# Fitting an antibody to a GTP pyrophosphokinase surface

How does a binder grip a surface that mixes oily side chains, exposed backbone and charges of both signs? This site on a bacterial GTP pyrophosphokinase spreads all three across helices, strands and loops. Covering the oily parts is generally favorable, but polar groups that lose their water need new partners.

Target sequence: MLTREEEVLVQQLCFQKLHMQYRGALREIETKLKVINDELTLTTSHANPIEYIKTRLKSPESIIQKMHHRDIPISLTNMQEEITDIAGARVVCSFNEDIYLIARTIAKQEDIRVITVKDYMKEPKENGYRSYHMIVELPIFLSEGKIMRPVEIQLRTIAMEFWASLEHKLKYKQEIKNSAYIISELKKCADAISNLDQDMQEIRNLIESEGK

Starting antibody Fv: VH: DVQLQESGPSLVKPSQTLSLTCSVTGDSITNGFWSWIRKFPGNRLEYMGYVQDADSTYYNPSLKSRISITRDTSKNQYYLDLNSVTTEDTATYYCANGYLDYWGQGTLVTVSA VL: DIVLTQSPATLSVTPGNSVSLSCRASQSVNFYLHWYQQKSHESPRLLIKYADDLQSGIPSRFSGSGSGTDFTLSINSVETEDFGMYFCQQNIQRPVTFGGGTKLEIK

All structures and binding outcomes here are computational estimates, and none has been measured. Antibody residues are marked VH or VL, and unmarked residues belong to the target. Numbering runs sequentially along each chain. Each mutant carries one swap in the parent, the best design so far.

## VH alanine 54 to valine

VH Ala54, in CDR-H2, has no lasting contact with the target. What does a larger, branched side chain do here?

Prediction: The mutant underperforms in silico. Valine finds no stable partner either, and although VL Tyr32 now rests against Ala107, the contacts do not explain the loss.

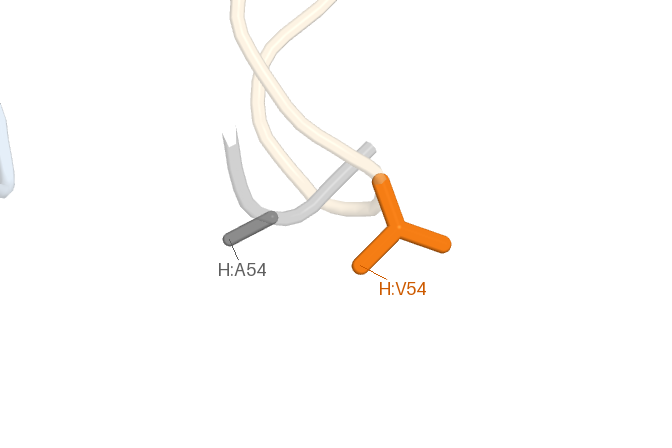
VH alanine 54 (gray) to valine (orange), with the parent overlaid on the mutant's pose and no target residue (blue in other close-ups) near enough to draw. Throughout, dashed lines are the polar contacts of just the one model drawn; the text goes by what most predictions agree on, which may be fewer bonds.

## VL arginine 94 to tyrosine

VL Arg94, in CDR-L3, only grazes Ile115. How does a neutral aromatic ring compare?

Prediction: This swap is predicted to diminish binding. The tyrosine lies against Arg113 and hydrogen-bonds to it, while VL Tyr32 gains contact with Ala107. These additions leave the loss unexplained, a reminder that extra contacts need not make a better design.

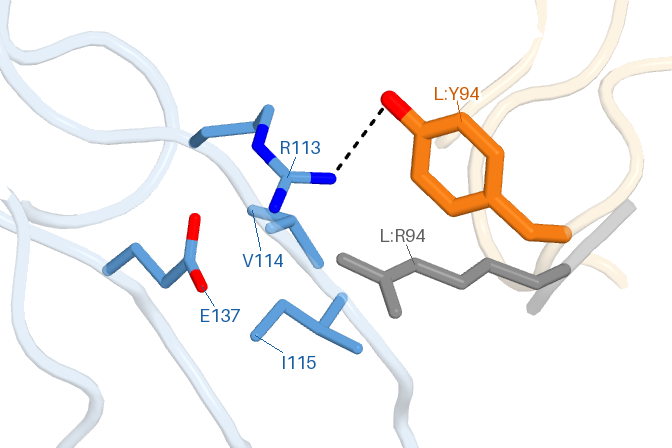
VL arginine 94 to tyrosine, with target Arg113, Val114, Ile115 and Glu137.

## VL isoleucine 92 to valine

VL Ile92, in CDR-L3, presses against the strand residue Val117, and their backbones share a hydrogen bond. Does removing one carbon matter?

Prediction: Predicted binding is sharply reduced, and the antibody cannot be placed reliably. Valine may be too short to preserve the packing beside that bond, though this is only an inference.

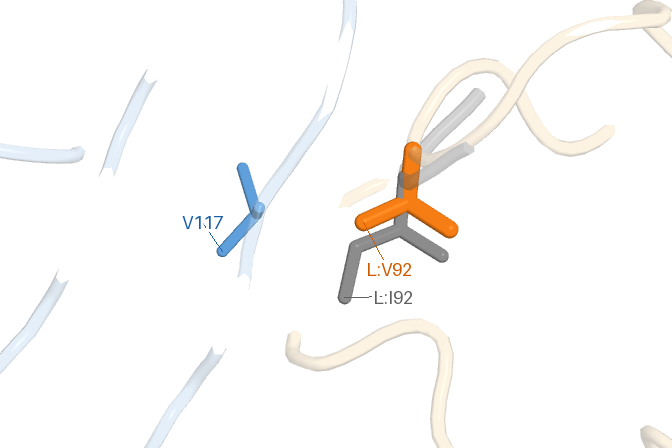
VL isoleucine 92 to valine, with target Val117.

## VL tyrosine 32 to tryptophan

VL Tyr32, in CDR-L1, covers Val114 and Val117 and hydrogen-bonds to Tyr132. What follows from enlarging the ring?

Prediction: A large predicted loss follows, with no trustworthy bound arrangement. Tryptophan lacks the hydroxyl and needs more room, so it may both forfeit the hydrogen bond and crowd the valines.

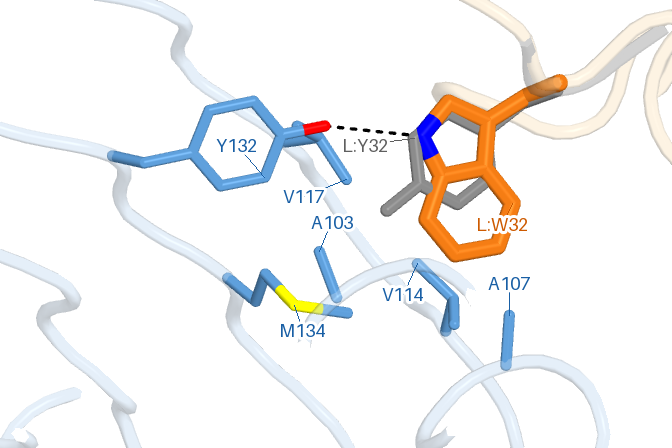
VL tyrosine 32 to tryptophan, with target residues including Val114, Val117 and Tyr132.

## VL asparagine 91 to glutamine

VL Asn91, in CDR-L3, makes only glancing contact with Val114 and Ile115. What happens when its amide extends one carbon farther?

Prediction: The mutant is predicted to bind better and becomes the parent. VL Gln91 hydrogen-bonds to the backbone of Val114. The extra length probably brings the amide within reach of this strand, whose backbone cannot move toward a partner as freely as a side chain can.

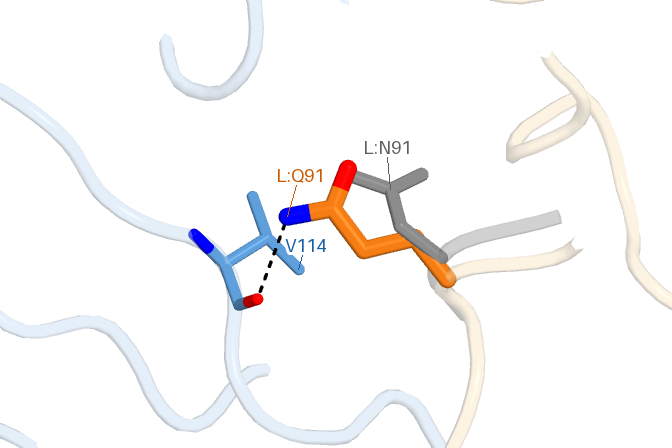
VL asparagine 91 to glutamine, with target Val114.

## VH asparagine 31 to glutamate

VH Asn31, in CDR-H1, brushes Lys146. How does a negative charge fare beside that lysine?

Prediction: Predicted binding is reduced. Glutamate still only skims Lys146, forming no salt bridge. Elsewhere, VH Phe33 gains contact with Met148, but VH Asp53 loses its salt bridge to Arg149, which may account for the decline.

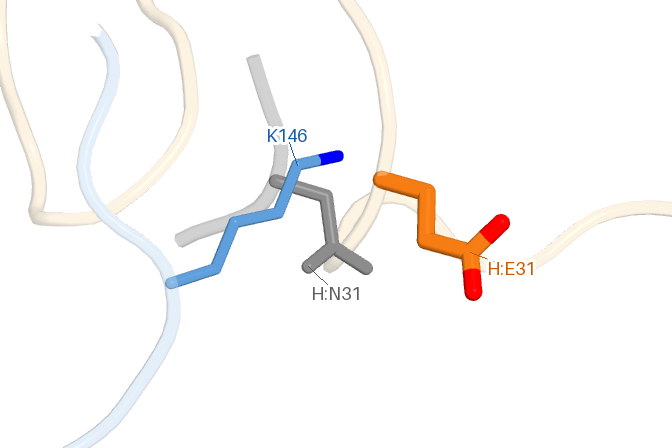
VH asparagine 31 to glutamate, with target Lys146.

## VL phenylalanine 31 to aspartate

VL Phe31, in CDR-L1, leans on the helix residues Ala103 and Arg104. What comes of offering the arginine an acid in place of a ring?

Prediction: The mutant is predicted to bind far worse, and its position on the target becomes uncertain. Aspartate is small and costly to strip of water, so it probably cannot replace the ring's broad contact with the helix.

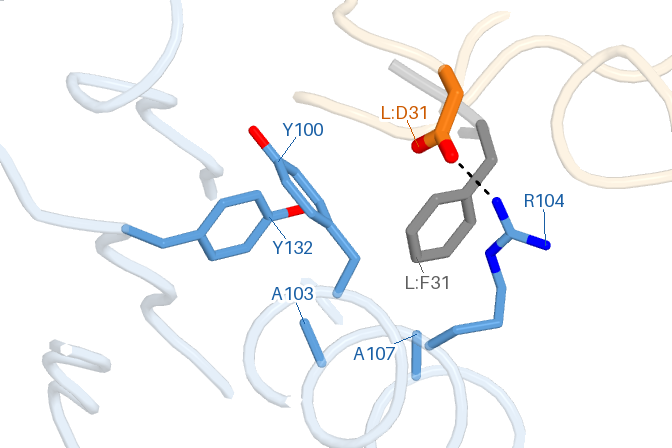
VL phenylalanine 31 to aspartate, with target residues including Ala103, Arg104 and Ala107.

## VL tyrosine 50 to lysine

VL Tyr50, in CDR-L2, lies against Ala107 and Lys108. It hydrogen-bonds to the Ala107 backbone, while its own backbone bonds to Arg104. How does a flexible, positive side chain compare?

Prediction: It underperforms severely in silico, yielding no dependable model of the complex. Lysine likely gives up the ring's packing while bringing positive charge close to Arg104 and Lys108.

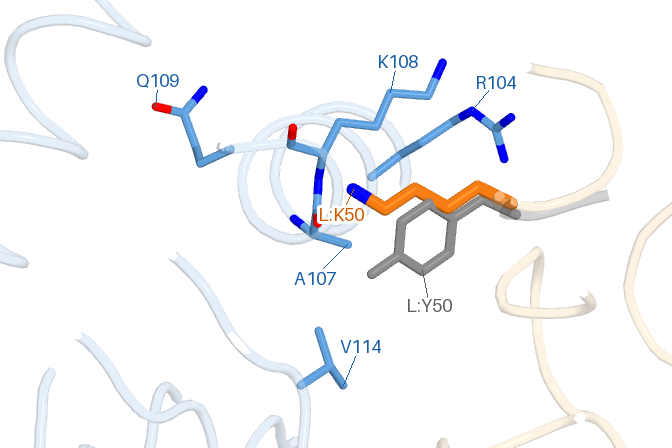
VL tyrosine 50 to lysine, overlaid on the parent's pose, with target residues including Arg104, Ala107 and Lys108.

## VH serine 56 to phenylalanine

VH Ser56, in CDR-H2, has no consistent partner on the target. What does a large hydrophobic side chain change?

Prediction: The swap is predicted to boost binding and is carried forward. VH Phe56 nestles against Leu18, Gln80 and Arg149. Elsewhere, VH Phe33 meets Met148, VH Gln52 hydrogen-bonds to the Met148 backbone, and VH Lys64 forms a salt bridge with Glu81. The ring seems to reach a patch that serine cannot, perhaps steadying its neighbors too.

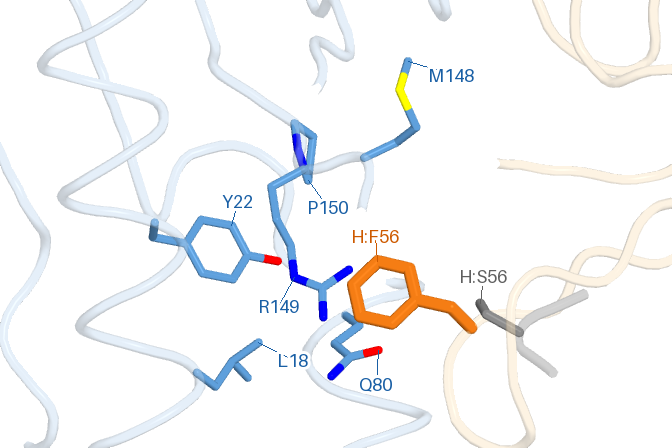
VH serine 56 to phenylalanine, with target residues including Leu18, Tyr22, Gln80 and Arg149.

## VH phenylalanine 33 to tyrosine

VH Phe33, in CDR-H1, touches Arg113, Glu137 and Met148. Does adding a hydroxyl make a difference?

Prediction: Predicted binding is essentially unchanged, so the parent stays. Tyrosine keeps those contacts and hydrogen-bonds to Glu137, but the bridge from VH Lys64 to Glu81 disappears. These changes may cancel, or the new bond may merely replace one to water.

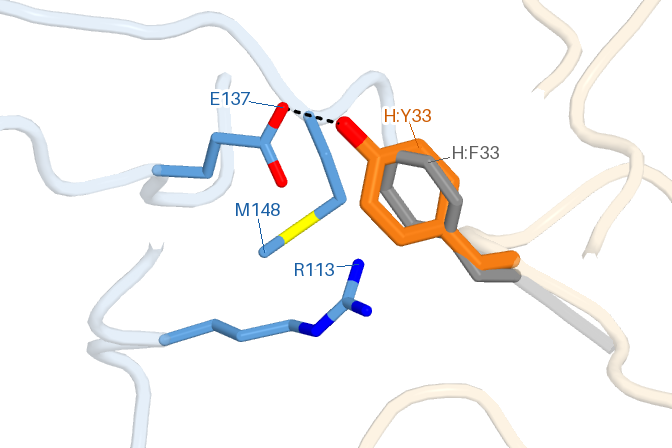
VH phenylalanine 33 to tyrosine, with target Arg113, Glu137 and Met148.

## VL tyrosine 32 to leucine

VL Tyr32 still spans Val114 and Val117 and bonds to Tyr132. How does a smaller, purely hydrophobic residue fare?

Prediction: The predicted loss is large. Leucine touches Val114, Thr116 and Val117 but cannot bond to Tyr132, and the antibody shifts. Contacts form elsewhere with Thr77, Ala107 and Val117, while VH loses some of its hold on Arg113 and Met148. Together with the tryptophan mutant, this suggests that the position needs tyrosine's particular shape and hydroxyl.

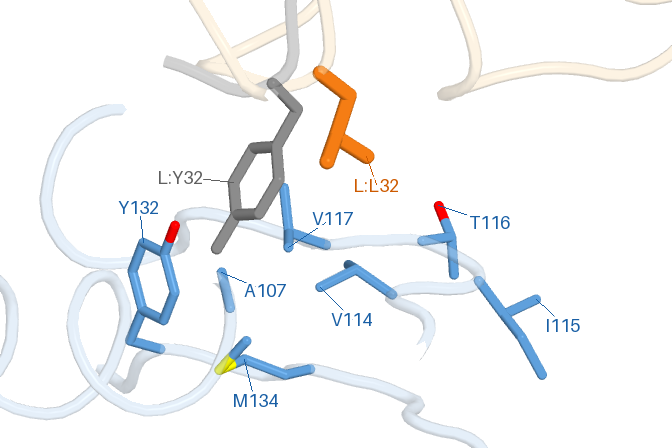
VL tyrosine 32 to leucine, with target residues including Val114, Thr116, Val117 and Tyr132.

## VH phenylalanine 33 to arginine

VH Phe33 contacts Met148 and the oppositely charged Arg113 and Glu137. What does a positive charge do among them?

Prediction: Predicted binding is greatly reduced. VH Arg33 forms a salt bridge with Glu137 but sits close to Arg113. VH Tyr50 also loses its packing with Arg113, VH Phe56 its packing with Arg149, and VH Tyr99 its bond to the Asp111 backbone. Repulsion and the missing ring probably outweigh the new bridge.

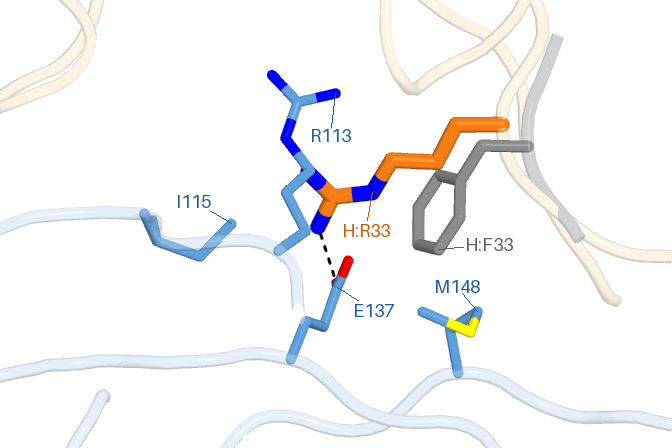
VH phenylalanine 33 to arginine, with target Arg113, Ile115, Glu137 and Met148.

## VH tyrosine 99 to phenylalanine

VH Tyr99, in CDR-H3, rests on Asp111, Arg113 and Met148 and hydrogen-bonds to the Asp111 backbone. What is its hydroxyl worth?

Prediction: The mutant roughly matches the parent in silico and is not kept. Phenylalanine loses the bond and the Met148 contact but touches Asp111, Ile112 and Arg113. The ring alone appears sufficient here.

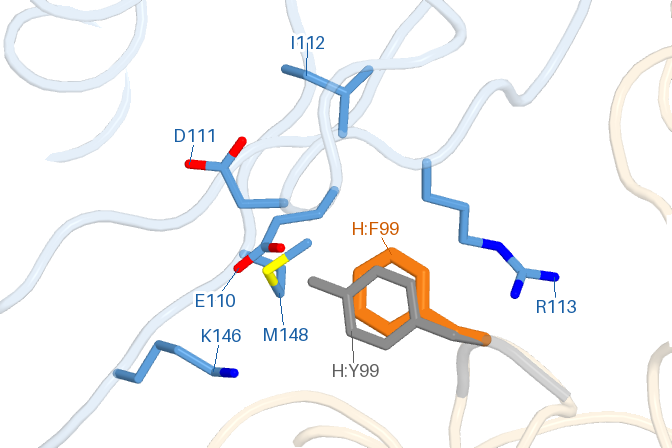
VH tyrosine 99 to phenylalanine, with target residues including Asp111, Ile112, Arg113 and Met148.

## VL asparagine 30 to glutamate

VL Asn30, in CDR-L1, sits against Tyr132 and hydrogen-bonds to both it and Asp119. What happens with a longer, acidic side chain?

Prediction: Predicted binding is improved, making this mutant the parent. VL Glu30 keeps the bond to Tyr132 and touches both residues, while VL Phe31 gains contact with Ala107. Two neighboring acids would normally repel, so the contacts do not fully explain the gain. Nearby Lys122 might compensate, although no salt bridge appears.

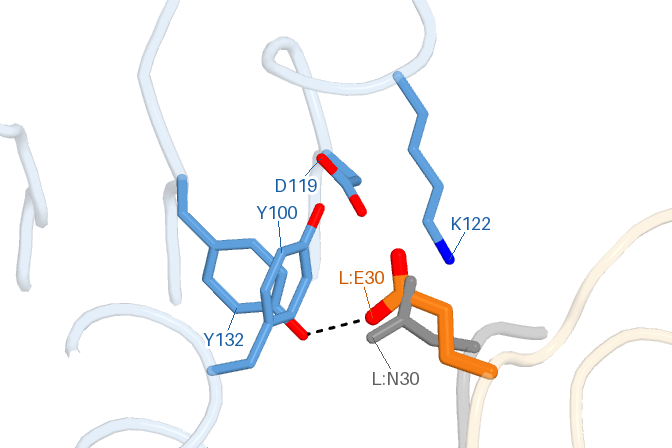
VL asparagine 30 to glutamate, with target Tyr100, Asp119, Lys122 and Tyr132.

## VL isoleucine 92 to tyrosine

VL Ile92 still meets Val117 through packing and a backbone hydrogen bond. How does an aromatic side chain compare?

Prediction: There is no clear predicted gain or loss, and isoleucine stays. Tyrosine preserves both interactions. Considered alongside valine, it suggests that this position needs sufficient bulk more than one exact shape.

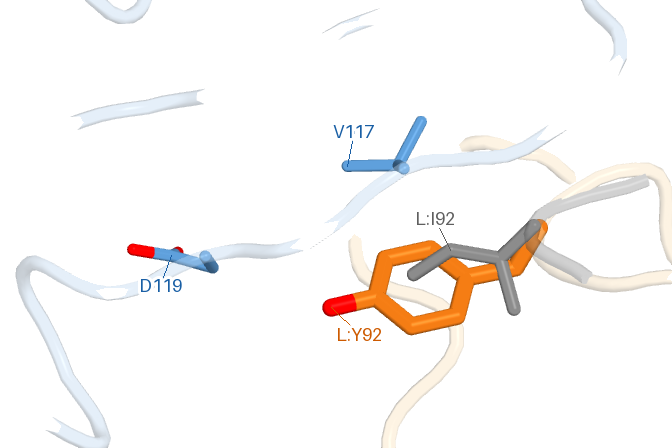
VL isoleucine 92 to tyrosine, with target Val117 and Asp119.

## VL glutamate 30 to arginine

VL Glu30 hydrogen-bonds to Tyr132 and lies against the negatively charged Asp119. What does reversing its charge do?

Prediction: The mutant is predicted to bind much worse and is set aside. No credible bound structure emerges, so the cause is uncertain. Arginine may be too long for a space that accepts asparagine and glutamate, or Lys122 may repel it.

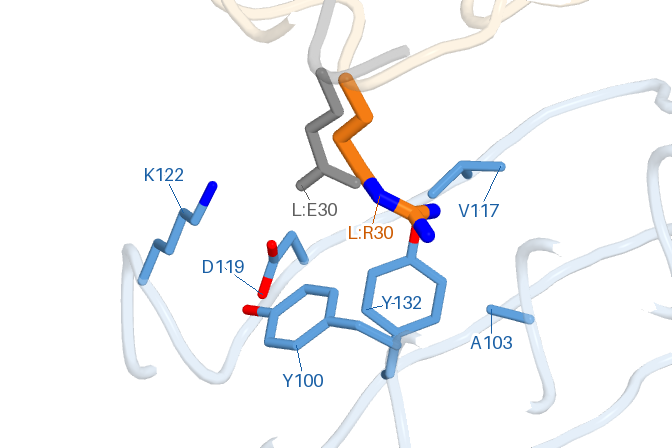
VL glutamate 30 to arginine, overlaid on the parent's pose, with target residues including Asp119, Lys122 and Tyr132.

## What this target wants from a binder

The best design combines VL asparagine 91 to glutamine, VH serine 56 to phenylalanine and VL asparagine 30 to glutamate. It is predicted to bind far better than the starting antibody, with a confidently modelled interface.

Final sequence: VH: DVQLQESGPSLVKPSQTLSLTCSVTGDSITNGFWSWIRKFPGNRLEYMGYVQDADFTYYNPSLKSRISITRDTSKNQYYLDLNSVTTEDTATYYCANGYLDYWGQGTLVTVSA VL: DIVLTQSPATLSVTPGNSVSLSCRASQSVEFYLHWYQQKSHESPRLLIKYADDLQSGIPSRFSGSGSGTDFTLSINSVETEDFGMYFCQQQIQRPVTFGGGTKLEIK

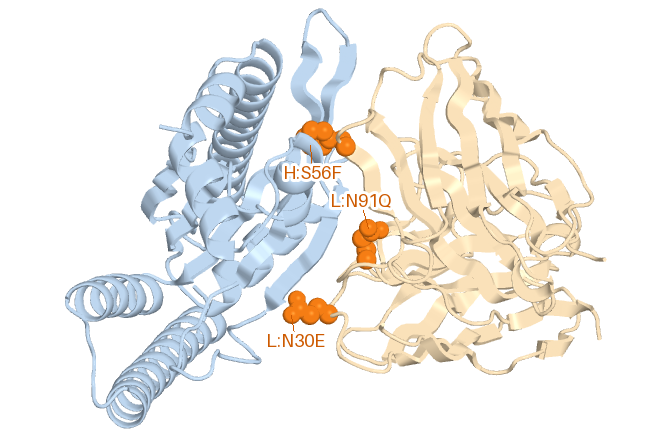
The final complex, with the target pale blue, the antibody pale orange and the changed side chains as orange spheres.

The predictions favor an interface carried by aromatic rings. VL Phe31 and VL Tyr50 cover the helix around Arg104 and Ala107, while VL position 32 prefers tyrosine, which links Val114 and Val117 to Tyr132. VH Phe56 extends the contact to Leu18, Tyr22, Gln80 and Arg149. Either phenylalanine or tyrosine serves at VH positions 33 and 99, beside Arg113.

Along the strands, the predictions favor VL Gln91 to reach the Val114 backbone, isoleucine or tyrosine at VL position 92 against Val117, and VL Glu30 to bond with Tyr132.

They disfavor replacing interface rings with charged residues, resizing VL Tyr32, trimming VL Ile92 and placing arginine at VL position 30. Milder predicted losses argue against VH Val54, VH Glu31 and VL Tyr94. On this mixed surface, a single opposite charge nearby is a poor guide to choosing a side chain.